Tuning a nanobody against a cyanobacterial coiled-coil protein

The target, a coiled coil domain-containing protein from Cyanophyceae, or possibly one domain of it: MANQLNKTLEQNAENQKRYKEKVKAQIDKIDARIDEFRAKVDQAEADGKLKYQNMLEELTAKRDAAQQKFDELQNASESAWDDLQKGFESAWQELDQSFQKAVNNF

The starting binder, a nanobody of 117 residues: QVQLAESGGGLVQPGGSLRLSCSASGGNFGSYTMGWYRQAPGKQRELVASITGPTLELTNYADSVKGRFTISRDNVEKRVYLEMNNLKPEDTAVYYCNARRGDDDYWGQGTQVTVSS

Folding the sequences together gives this model.
């Protein structure tokens, strides 16, 4: 009983660590793409600039929301992990939609 | 409302491979986290793999299948796949496709995978 519980706890912790590492790497890539999009907005002509600014603001807000949920997940207890992961993934899906829209329009 | 249909199950020897497929229809496929769950007789249903999508894919695997199974999604054809390699008898179960968004869960009817000599 104790050996099986300890093995399960070790496996869960390692899986959570790998998941956190994946998310951090993805957020870093998204941040780099946001910087590229911001530079394009700064050089856009006035007629189109507002549309691109609004799109960038939406993307950045969704990125910030996902980051906030990720911060909560990084500090989660074992008992809170599953619920916090679901909330994070919901925010992640909203970010995904905004990111796809930005990629298709920039 | 999403409808899910699994296929690709069967009988395979230990060490063998199978590829499960799940068709999704209805709803906005891109808004769901897709997953594969399995249930062996007398056991609770457990997560095997999940994948967010469609652009910012995050994958999650049960430790028991990591390195052997790969989940992927085809967002054009609205399909989810589970590539299963180096199969073991403990992988024997009914495998279910799942689509999740918030509190909404949708399930397929399942496909049997049997790993036996």

The site is helical and draws on two stretches of the target, Gln11 to Arg33 and Gln85 to Gln100. The binder meets it mainly through its CDR2 loop, with help from CDR1 and the framework. Numbering runs sequentially along each chain, without an antibody scheme, and every mutation is in the binder. All structures and outcomes here come from computation, and no affinity has been measured.

1. What happens with Leu56→Val? This CDR2 leucine rests against the target's Ile30, Trp92, Leu95, Asp96 and Phe99, and its backbone hydrogen-bonds to Trp92 and Asp96. The mutation is predicted to impair binding greatly, so the starting design remains the running best. Valine keeps the backbone bonds but no longer reaches Leu95. A shorter side chain probably leaves this largely hydrophobic patch underfilled.

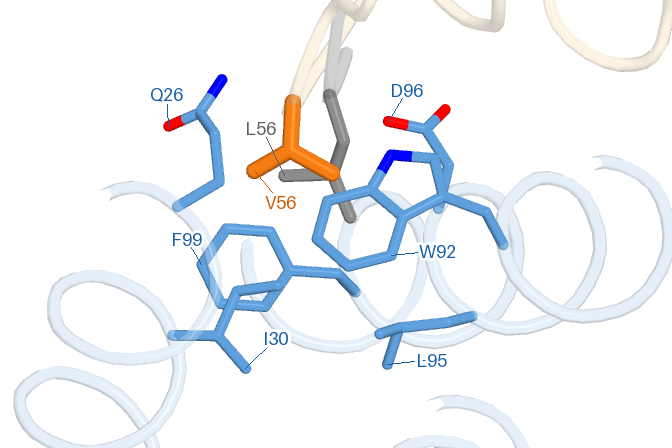
Leu56→Val, with the old side chain in gray, the new one in orange, and target residues including Ile30, Trp92, Leu95 and Phe99 in blue. Each close-up shows one of several predicted models, with close polar atoms joined by dashes; a bond that most other predictions lack is treated as absent in the text.

2. How do Glu57→Pro and Leu58→Ile fare together? The backbone of Glu57 bonds to the target's Gln26, while Leu58 nestles among its Tyr19, Lys22, Val23, Phe88 and Trp92. The pair makes a poorer predicted binder. The nanobody docks differently, with Pro57 bonding to the target's Lys22 and Ile58 lying against Asn15, Arg18 and Tyr19. Leaving the hydrophobic pocket may be the cost, but neither mutation can be blamed alone.

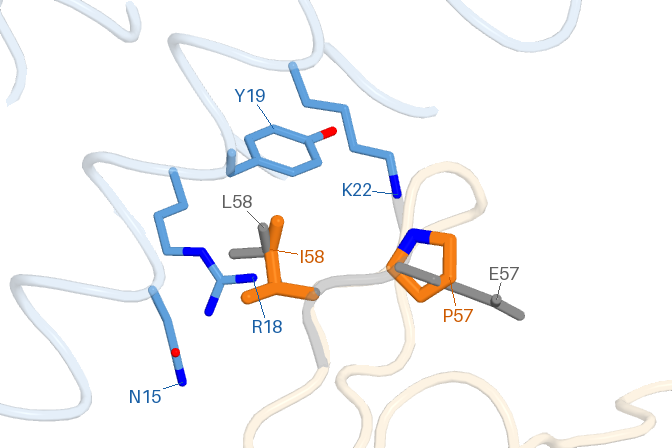
Leu58→Ile and Glu57→Pro near the target's Asn15, Arg18, Tyr19 and Lys22, with the old binder superposed on the new pose.

3. What about Pro54→Arg with Glu57→Ser? Pro54, in CDR2, only grazes the target's Asp96 and Gln100, and Glu57 has its backbone bond to Gln26. This step is predicted to impair binding severely. Ser57 keeps that bond, Arg54 adds a backbone bond to Asp96, and the binder's Asp63 forms a salt bridge with the target's Arg18. The binder's Thr52 comes away from the target's Trp92, though that hardly explains so large a drop.

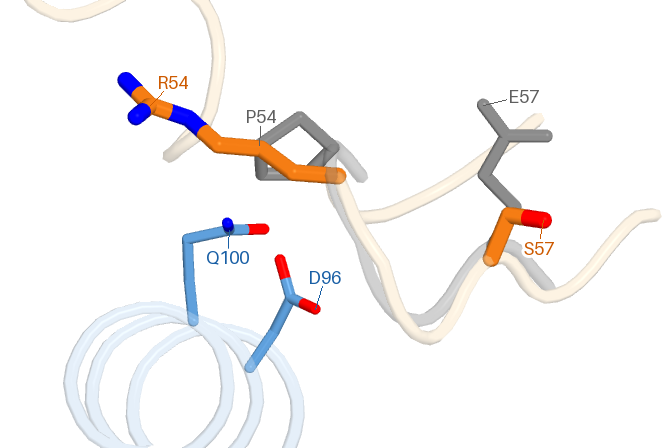
Pro54→Arg and Glu57→Ser, with the target's Asp96 and Gln100.

4. How does the target respond to Leu58→Thr? The leucine sits in the pocket lined by the target's Tyr19, Val23, Phe88 and Trp92. The variant is a far poorer predicted binder, and no reliable placement on the target emerges. Threonine is shorter and carries a hydroxyl, so it plausibly offers too little nonpolar surface to these rings.

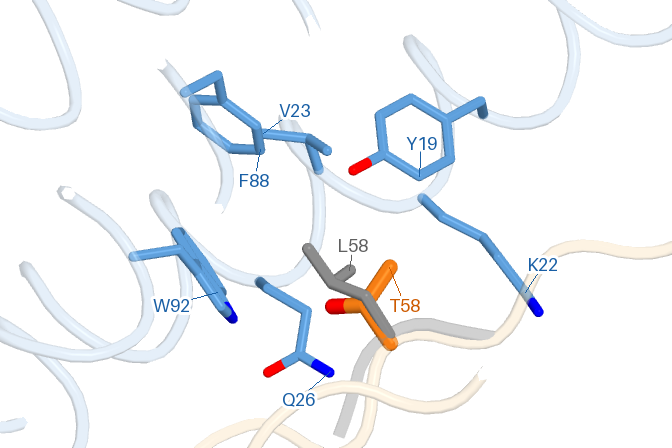
Leu58→Thr superposed on the earlier design's pose, among the target's Tyr19, Val23, Phe88 and Trp92.

5. And Leu58→Ala, which puts a methyl group in place of the leucine in that same pocket? It too is predicted to impair binding greatly, again without a dependable pose. Alanine has no hydroxyl, so polarity cannot be the whole story. The pocket seems to need filling.

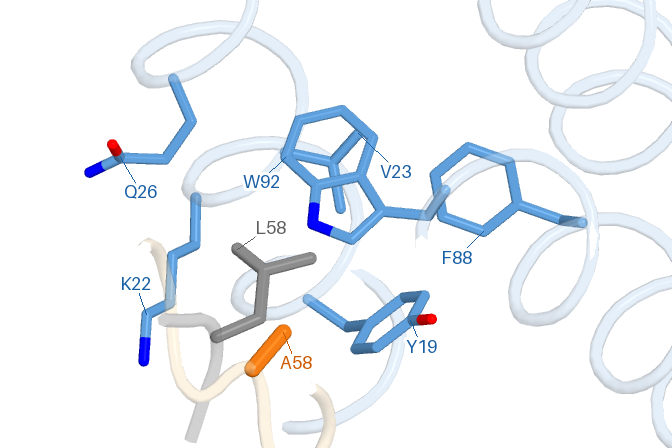
Leu58→Ala, with the target's Tyr19, Val23, Phe88 and Trp92.

6. What comes of Tyr32→His and Pro54→Ala? Tyr32, in CDR1, brushes the target's Gln93, and Pro54 brushes its Asp96 and Gln100. The result is a poorer predicted binder. Both new residues stay just as marginal, and the binder's Thr33 even gains a hydrogen bond to Gln93. The contacts do not account for the loss.

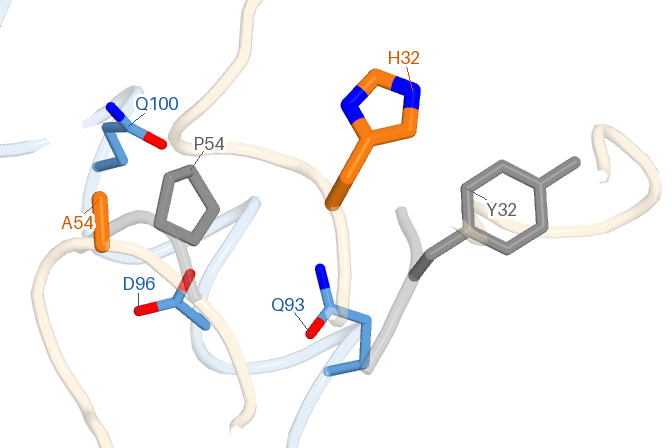
Pro54→Ala and Tyr32→His, with the target's Gln93, Asp96 and Gln100.

7. Where do Thr52→Ser and Arg100→Gly lead? Thr52, in CDR2, leans on the target's Glu89 and Trp92, and the binder's Arg100, in CDR3, lies near the like charge of the target's Lys86. Together they are predicted to impair binding. Gly100 makes no lasting contact, and Ser52 only skims Trp92 and Gln93. Losing threonine's methyl group may outweigh any relief from repulsion, although the two effects are not separated.

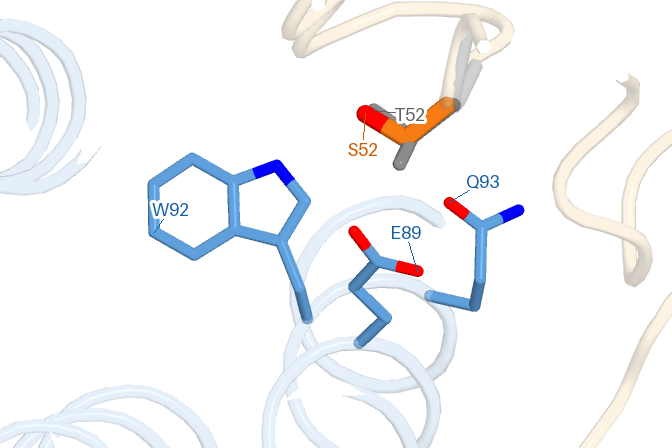
Thr52→Ser, with the target's Glu89, Trp92 and Gln93.

8. What if Tyr32→Arg, Thr33→Tyr and Leu58→Val arrive at once? The two CDR1 residues lightly touch the target's Gln93, Thr33 also touches Glu89, and Leu58 fills its pocket. This is a much poorer predicted binder, with no trustworthy pose. An undersized residue at 58 would fit steps 4 and 5, but the CDR1 mutations could contribute too.

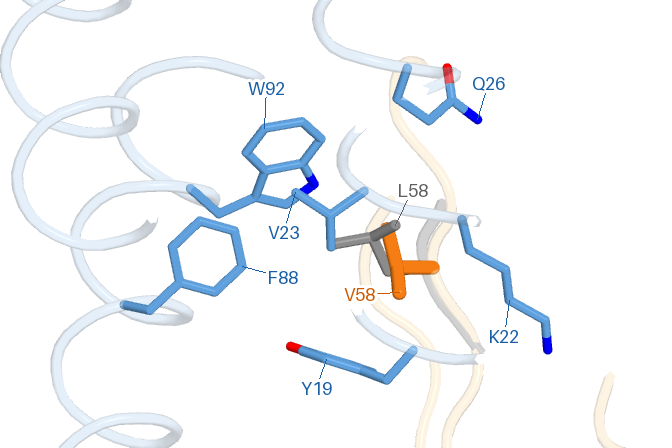
Leu58→Val, with the target's Tyr19, Val23, Phe88 and Trp92.

9. How do Thr33→Val and Thr55→Asp work out? Thr33 is at the fringe of the target's Glu89 and Gln93. Thr55, in CDR2, bonds to the target's Asp96 through both backbone and side chain, and touches Phe99. The pair is predicted to improve binding and becomes the running best. Val33 settles against Glu89 and Gln93, and the binder's Ser50 gains a hydrogen bond to Glu89. Asp55 keeps the backbone bond and meets the target's Gln100, but brings a negative charge close to Asp96. Closer packing at 33 is the more appealing explanation, though it is not isolated.

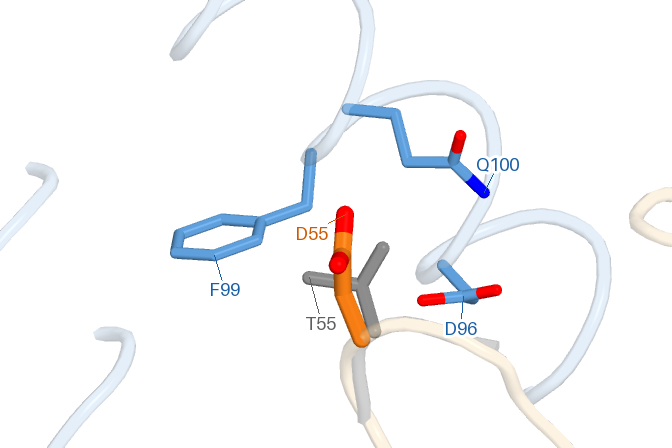
Thr55→Asp, with the target's Asp96, Phe99 and Gln100.

10. What does Val33→Ser do, given that the valine lies against the target's Glu89 and Gln93? It is predicted to impair binding sharply. Serine hydrogen-bonds to Gln93 but gives up the packing, and the binder's Thr52 loses touch with Glu89. Even polar target residues have carbon stems, and covering them appears to be worth more here than a hydrogen bond.

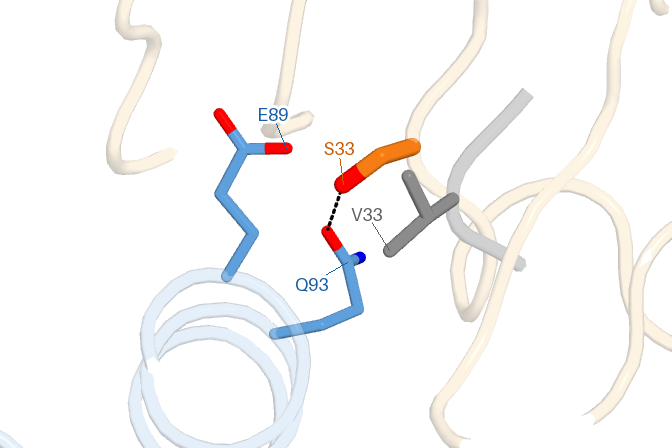
Val33→Ser, with the target's Glu89 and Gln93.

11. What should we expect from Leu56→Gln? The leucine still touches the target's Ile30, Trp92, Leu95, Asp96 and Phe99. Glutamine makes a far poorer predicted binder. The backbone bonds survive, while the contacts with Leu95 and Phe99 disappear. Length alone seems insufficient, probably because an amide is a poor match for nonpolar neighbors.

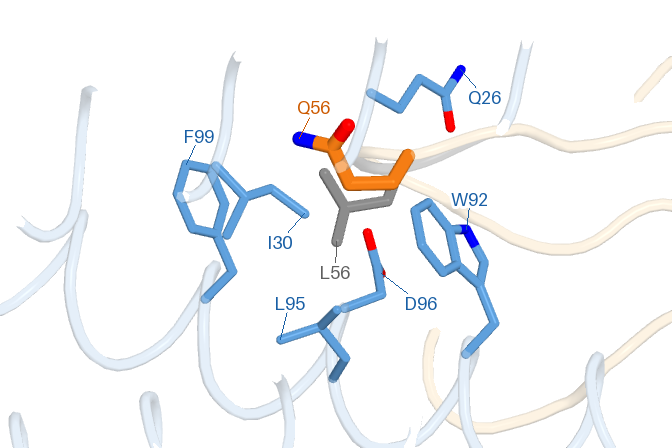
Leu56→Gln, with the target's Ile30, Trp92, Leu95 and Phe99.

12. How does CDR2 take Gly53→Leu, Leu56→Phe and Leu58→Met? Gly53 bonds through its backbone to the target's Gln93, and the two leucines occupy the hydrophobic sites on either side of the target's Trp92. The trio is predicted to impair binding heavily, and no convincing pose is found. A side chain at 53 might crowd the helix or distort the loop, but this step cannot tell us which mutation is responsible.

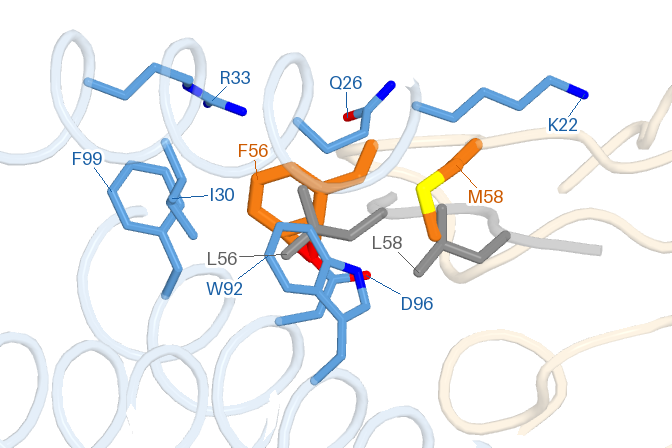
Leu56→Phe and Leu58→Met, with target residues including Lys22, Ile30, Trp92 and Phe99.

13. What follows from Asp55→Thr with Glu57→Pro? Asp55 sits by the target's Asp96 and Gln100, and the backbone of Glu57 bonds to Gln26. Predicted binding is about unchanged, and the running best stays. Thr55 recovers its side-chain bond to Asp96, Pro57 keeps the bond to Gln26, and the binder's Leu58 regains the target's Tyr19. Unless the effects cancel, neither the charge at 55 nor the glutamate at 57 matters much.

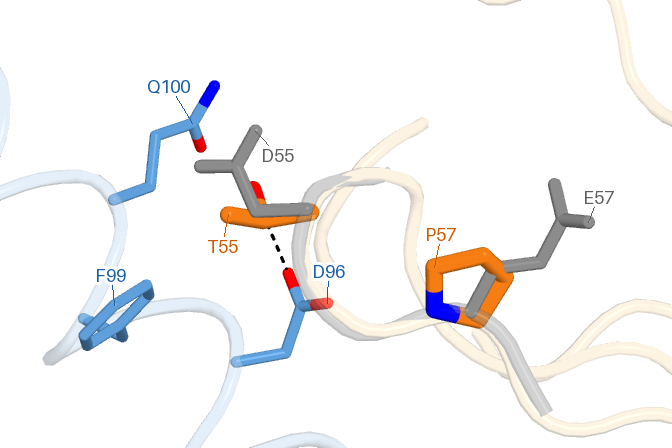
Asp55→Thr and Glu57→Pro, with the target's Asp96, Phe99 and Gln100.

14. What does Leu58→Ile do by itself? In the running best, the leucine contacts the target's Lys22, Val23, Gln26, Phe88 and Trp92. Isoleucine gives a better predicted binder and is carried forward. It lies against Tyr19, Lys22, Val23 and Trp92. The binder's Thr59 regains its hydrogen bonds to Lys22 and its Asn60 returns to Tyr19, while its Ser50 lets go of Glu89. The same bulk, branched differently, seems to seat this end of the loop more snugly.

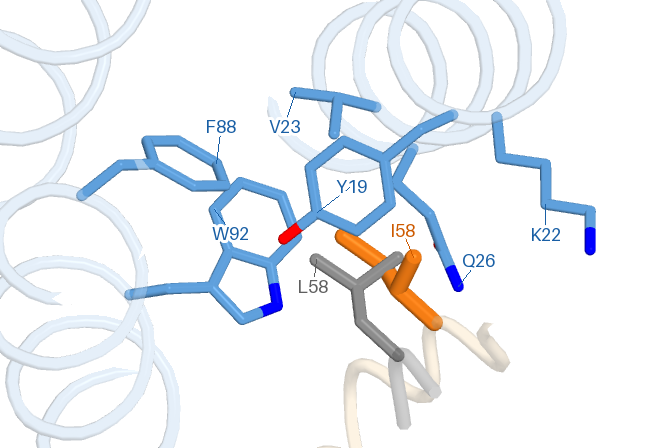
Leu58→Ile, with the target's Tyr19, Lys22, Val23, Phe88 and Trp92.

15. Where do Thr52→Val and Pro54→Thr take the design? Thr52 rests on the target's Glu89 and Trp92, and Pro54 hardly reaches its Asp96 and Gln100. This step is predicted to impair binding. Val52 adds contact with Gln93, Thr54 hydrogen-bonds to Asp96 and Gln100, and the binder's Arg100 forms a salt bridge with Glu89. Meanwhile the binder's Leu56 leaves the target's Leu95, and Ile58 trades Lys22 for Phu88's ring. The contacts give no clear cause, but added polar bonds evidently guarantee nothing.

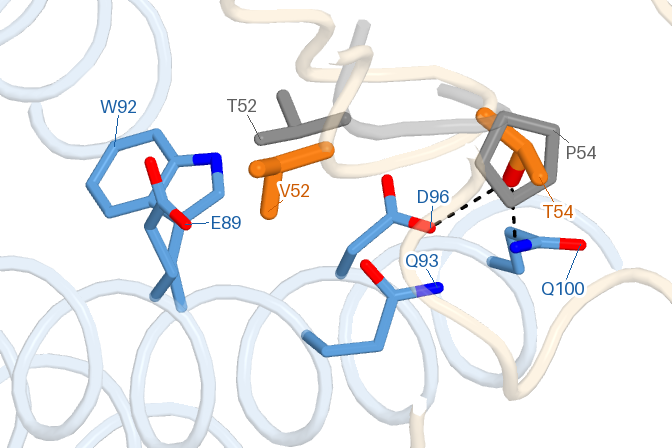
Thr52→Val and Pro54→Thr, with the target's Glu89, Trp92, Gln93, Asp96 and Gln100.

16. What is the effect of Pro54→Val, Leu56→Phe and Glu57→Pro? Pro54 is marginal, Leu56 covers the patch around the target's Ile30 and Phe99, and Glu57 bonds to its Gln26. The combination is predicted to improve binding and becomes the running best. Val54 packs against the target's Gln100 and makes a backbone bond to Asp96. Phe56 spreads across Lys29, Ile30, Arg33, Trp92 and Phe99, and joins Pro57 in backbone bonding to Gln26. Broader coverage by the ring is a plausible reason, though the credit is shared. Phe56 also appeared in step 12, and Pro57 with Ile58 in step 2, so the surrounding residues clearly matter.

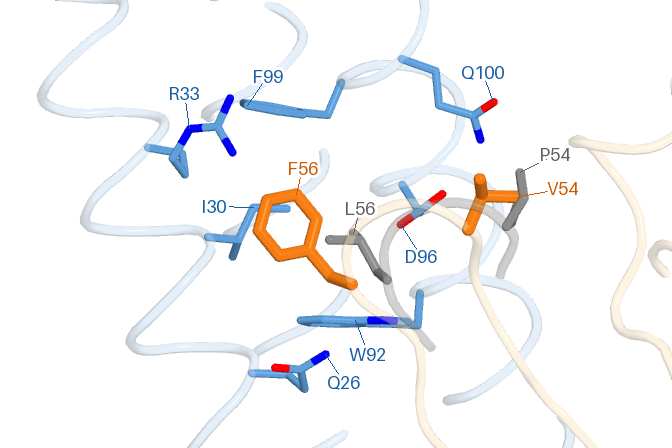
Leu56→Phe and Pro54→Val, with target residues including Ile30, Arg33, Trp92, Phe99 and Gln100.

17. How do Phe56→Leu and Ile58→Trp compare with that design? Phe56 holds its broad patch, and Ile58 contacts the target's Tyr19, Val23, Gln26, Phe88 and Trp92. The variant is a much poorer predicted binder and cannot be placed with confidence. Since leucine served at 56 in earlier designs, suspicion falls on tryptophan overfilling the pocket at 58, though it is not tested alone.

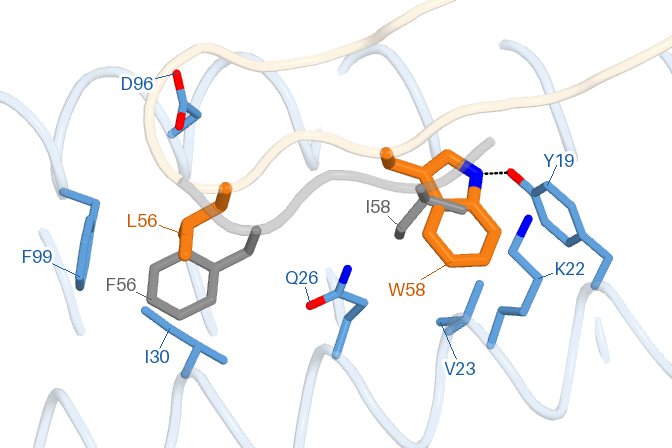
Phe56→Leu and Ile58→Trp, with target residues including Tyr19, Val23, Ile30 and Phe99.

18. What about Phe56→Trp, where the phenyl ring meets the target's Lys29, Ile30, Arg33, Trp92 and Phe99? The mutation is predicted to impair binding. Tryptophan touches the same residues but loses the backbone bond to Gln26, and the binder's Thr52 slips off the target's Gln93. The larger ring may push the loop out of position.

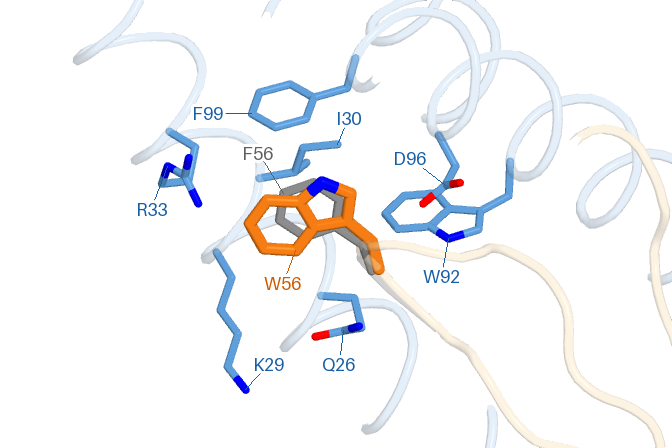
Phe56→Trp, with target residues including Gln26, Ile30, Arg33, Trp92 and Phe99.

The best design overall is the one from step 16: QVQLAESGGGLVQPGGSLRLSCSASGGNFGSYVMGWYRQAPGKQRELVASITGVDFPITNYADSVKGRFTISRDNVEKRVYLEMNNLKPEDTAVYYCNARRGDDDYWGQGTQVTVSS

It carries Thr33→Val, Pro54→Val, Thr55→Asp, Leu56→Phe, Glu57→Pro and Leu58→Ile. It is a far better predicted binder than the starting design, and its interface is modelled with confidence.

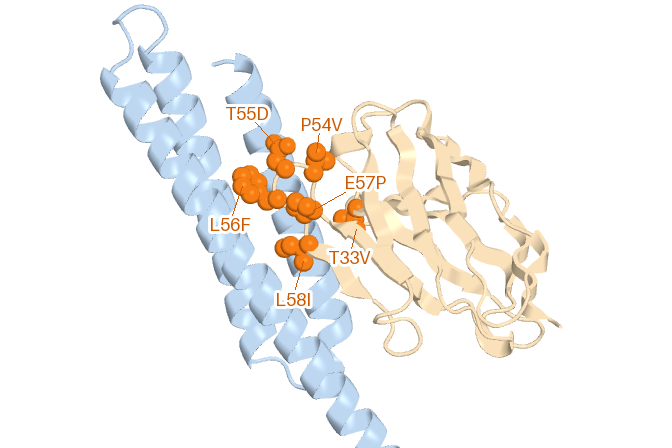
The whole final complex, with the target in pale blue, the binder in pale orange, and the side chains that differ from the start as orange spheres.

What, then, does this target want? The predictions favor two well-sized hydrophobic side chains in CDR2, flanking the target's Trp92. At binder position 56 they favor phenylalanine, with leucine workable, over valine, glutamine or tryptophan. At 58 they favor isoleucine, then leucine, and every design with a smaller residue or with tryptophan there loses its reliable pose.

Around these anchors, the favored binder keeps Val33 against the target's Gln93, Thr52 against Glu89 and Trp92, and Gly53 close to the helix. Its CDR2 backbone bonds to the target's Gln26, Trp92, Gln93 and Asp96, and its Thr59 bonds to Lys22. Val54 and Pro57 suit this arrangement, while 55 appears to accept either aspartate or threonine. The predictions argue against shrinking or overfilling the anchors, making them polar, or giving up close packing for an extra hydrogen bond.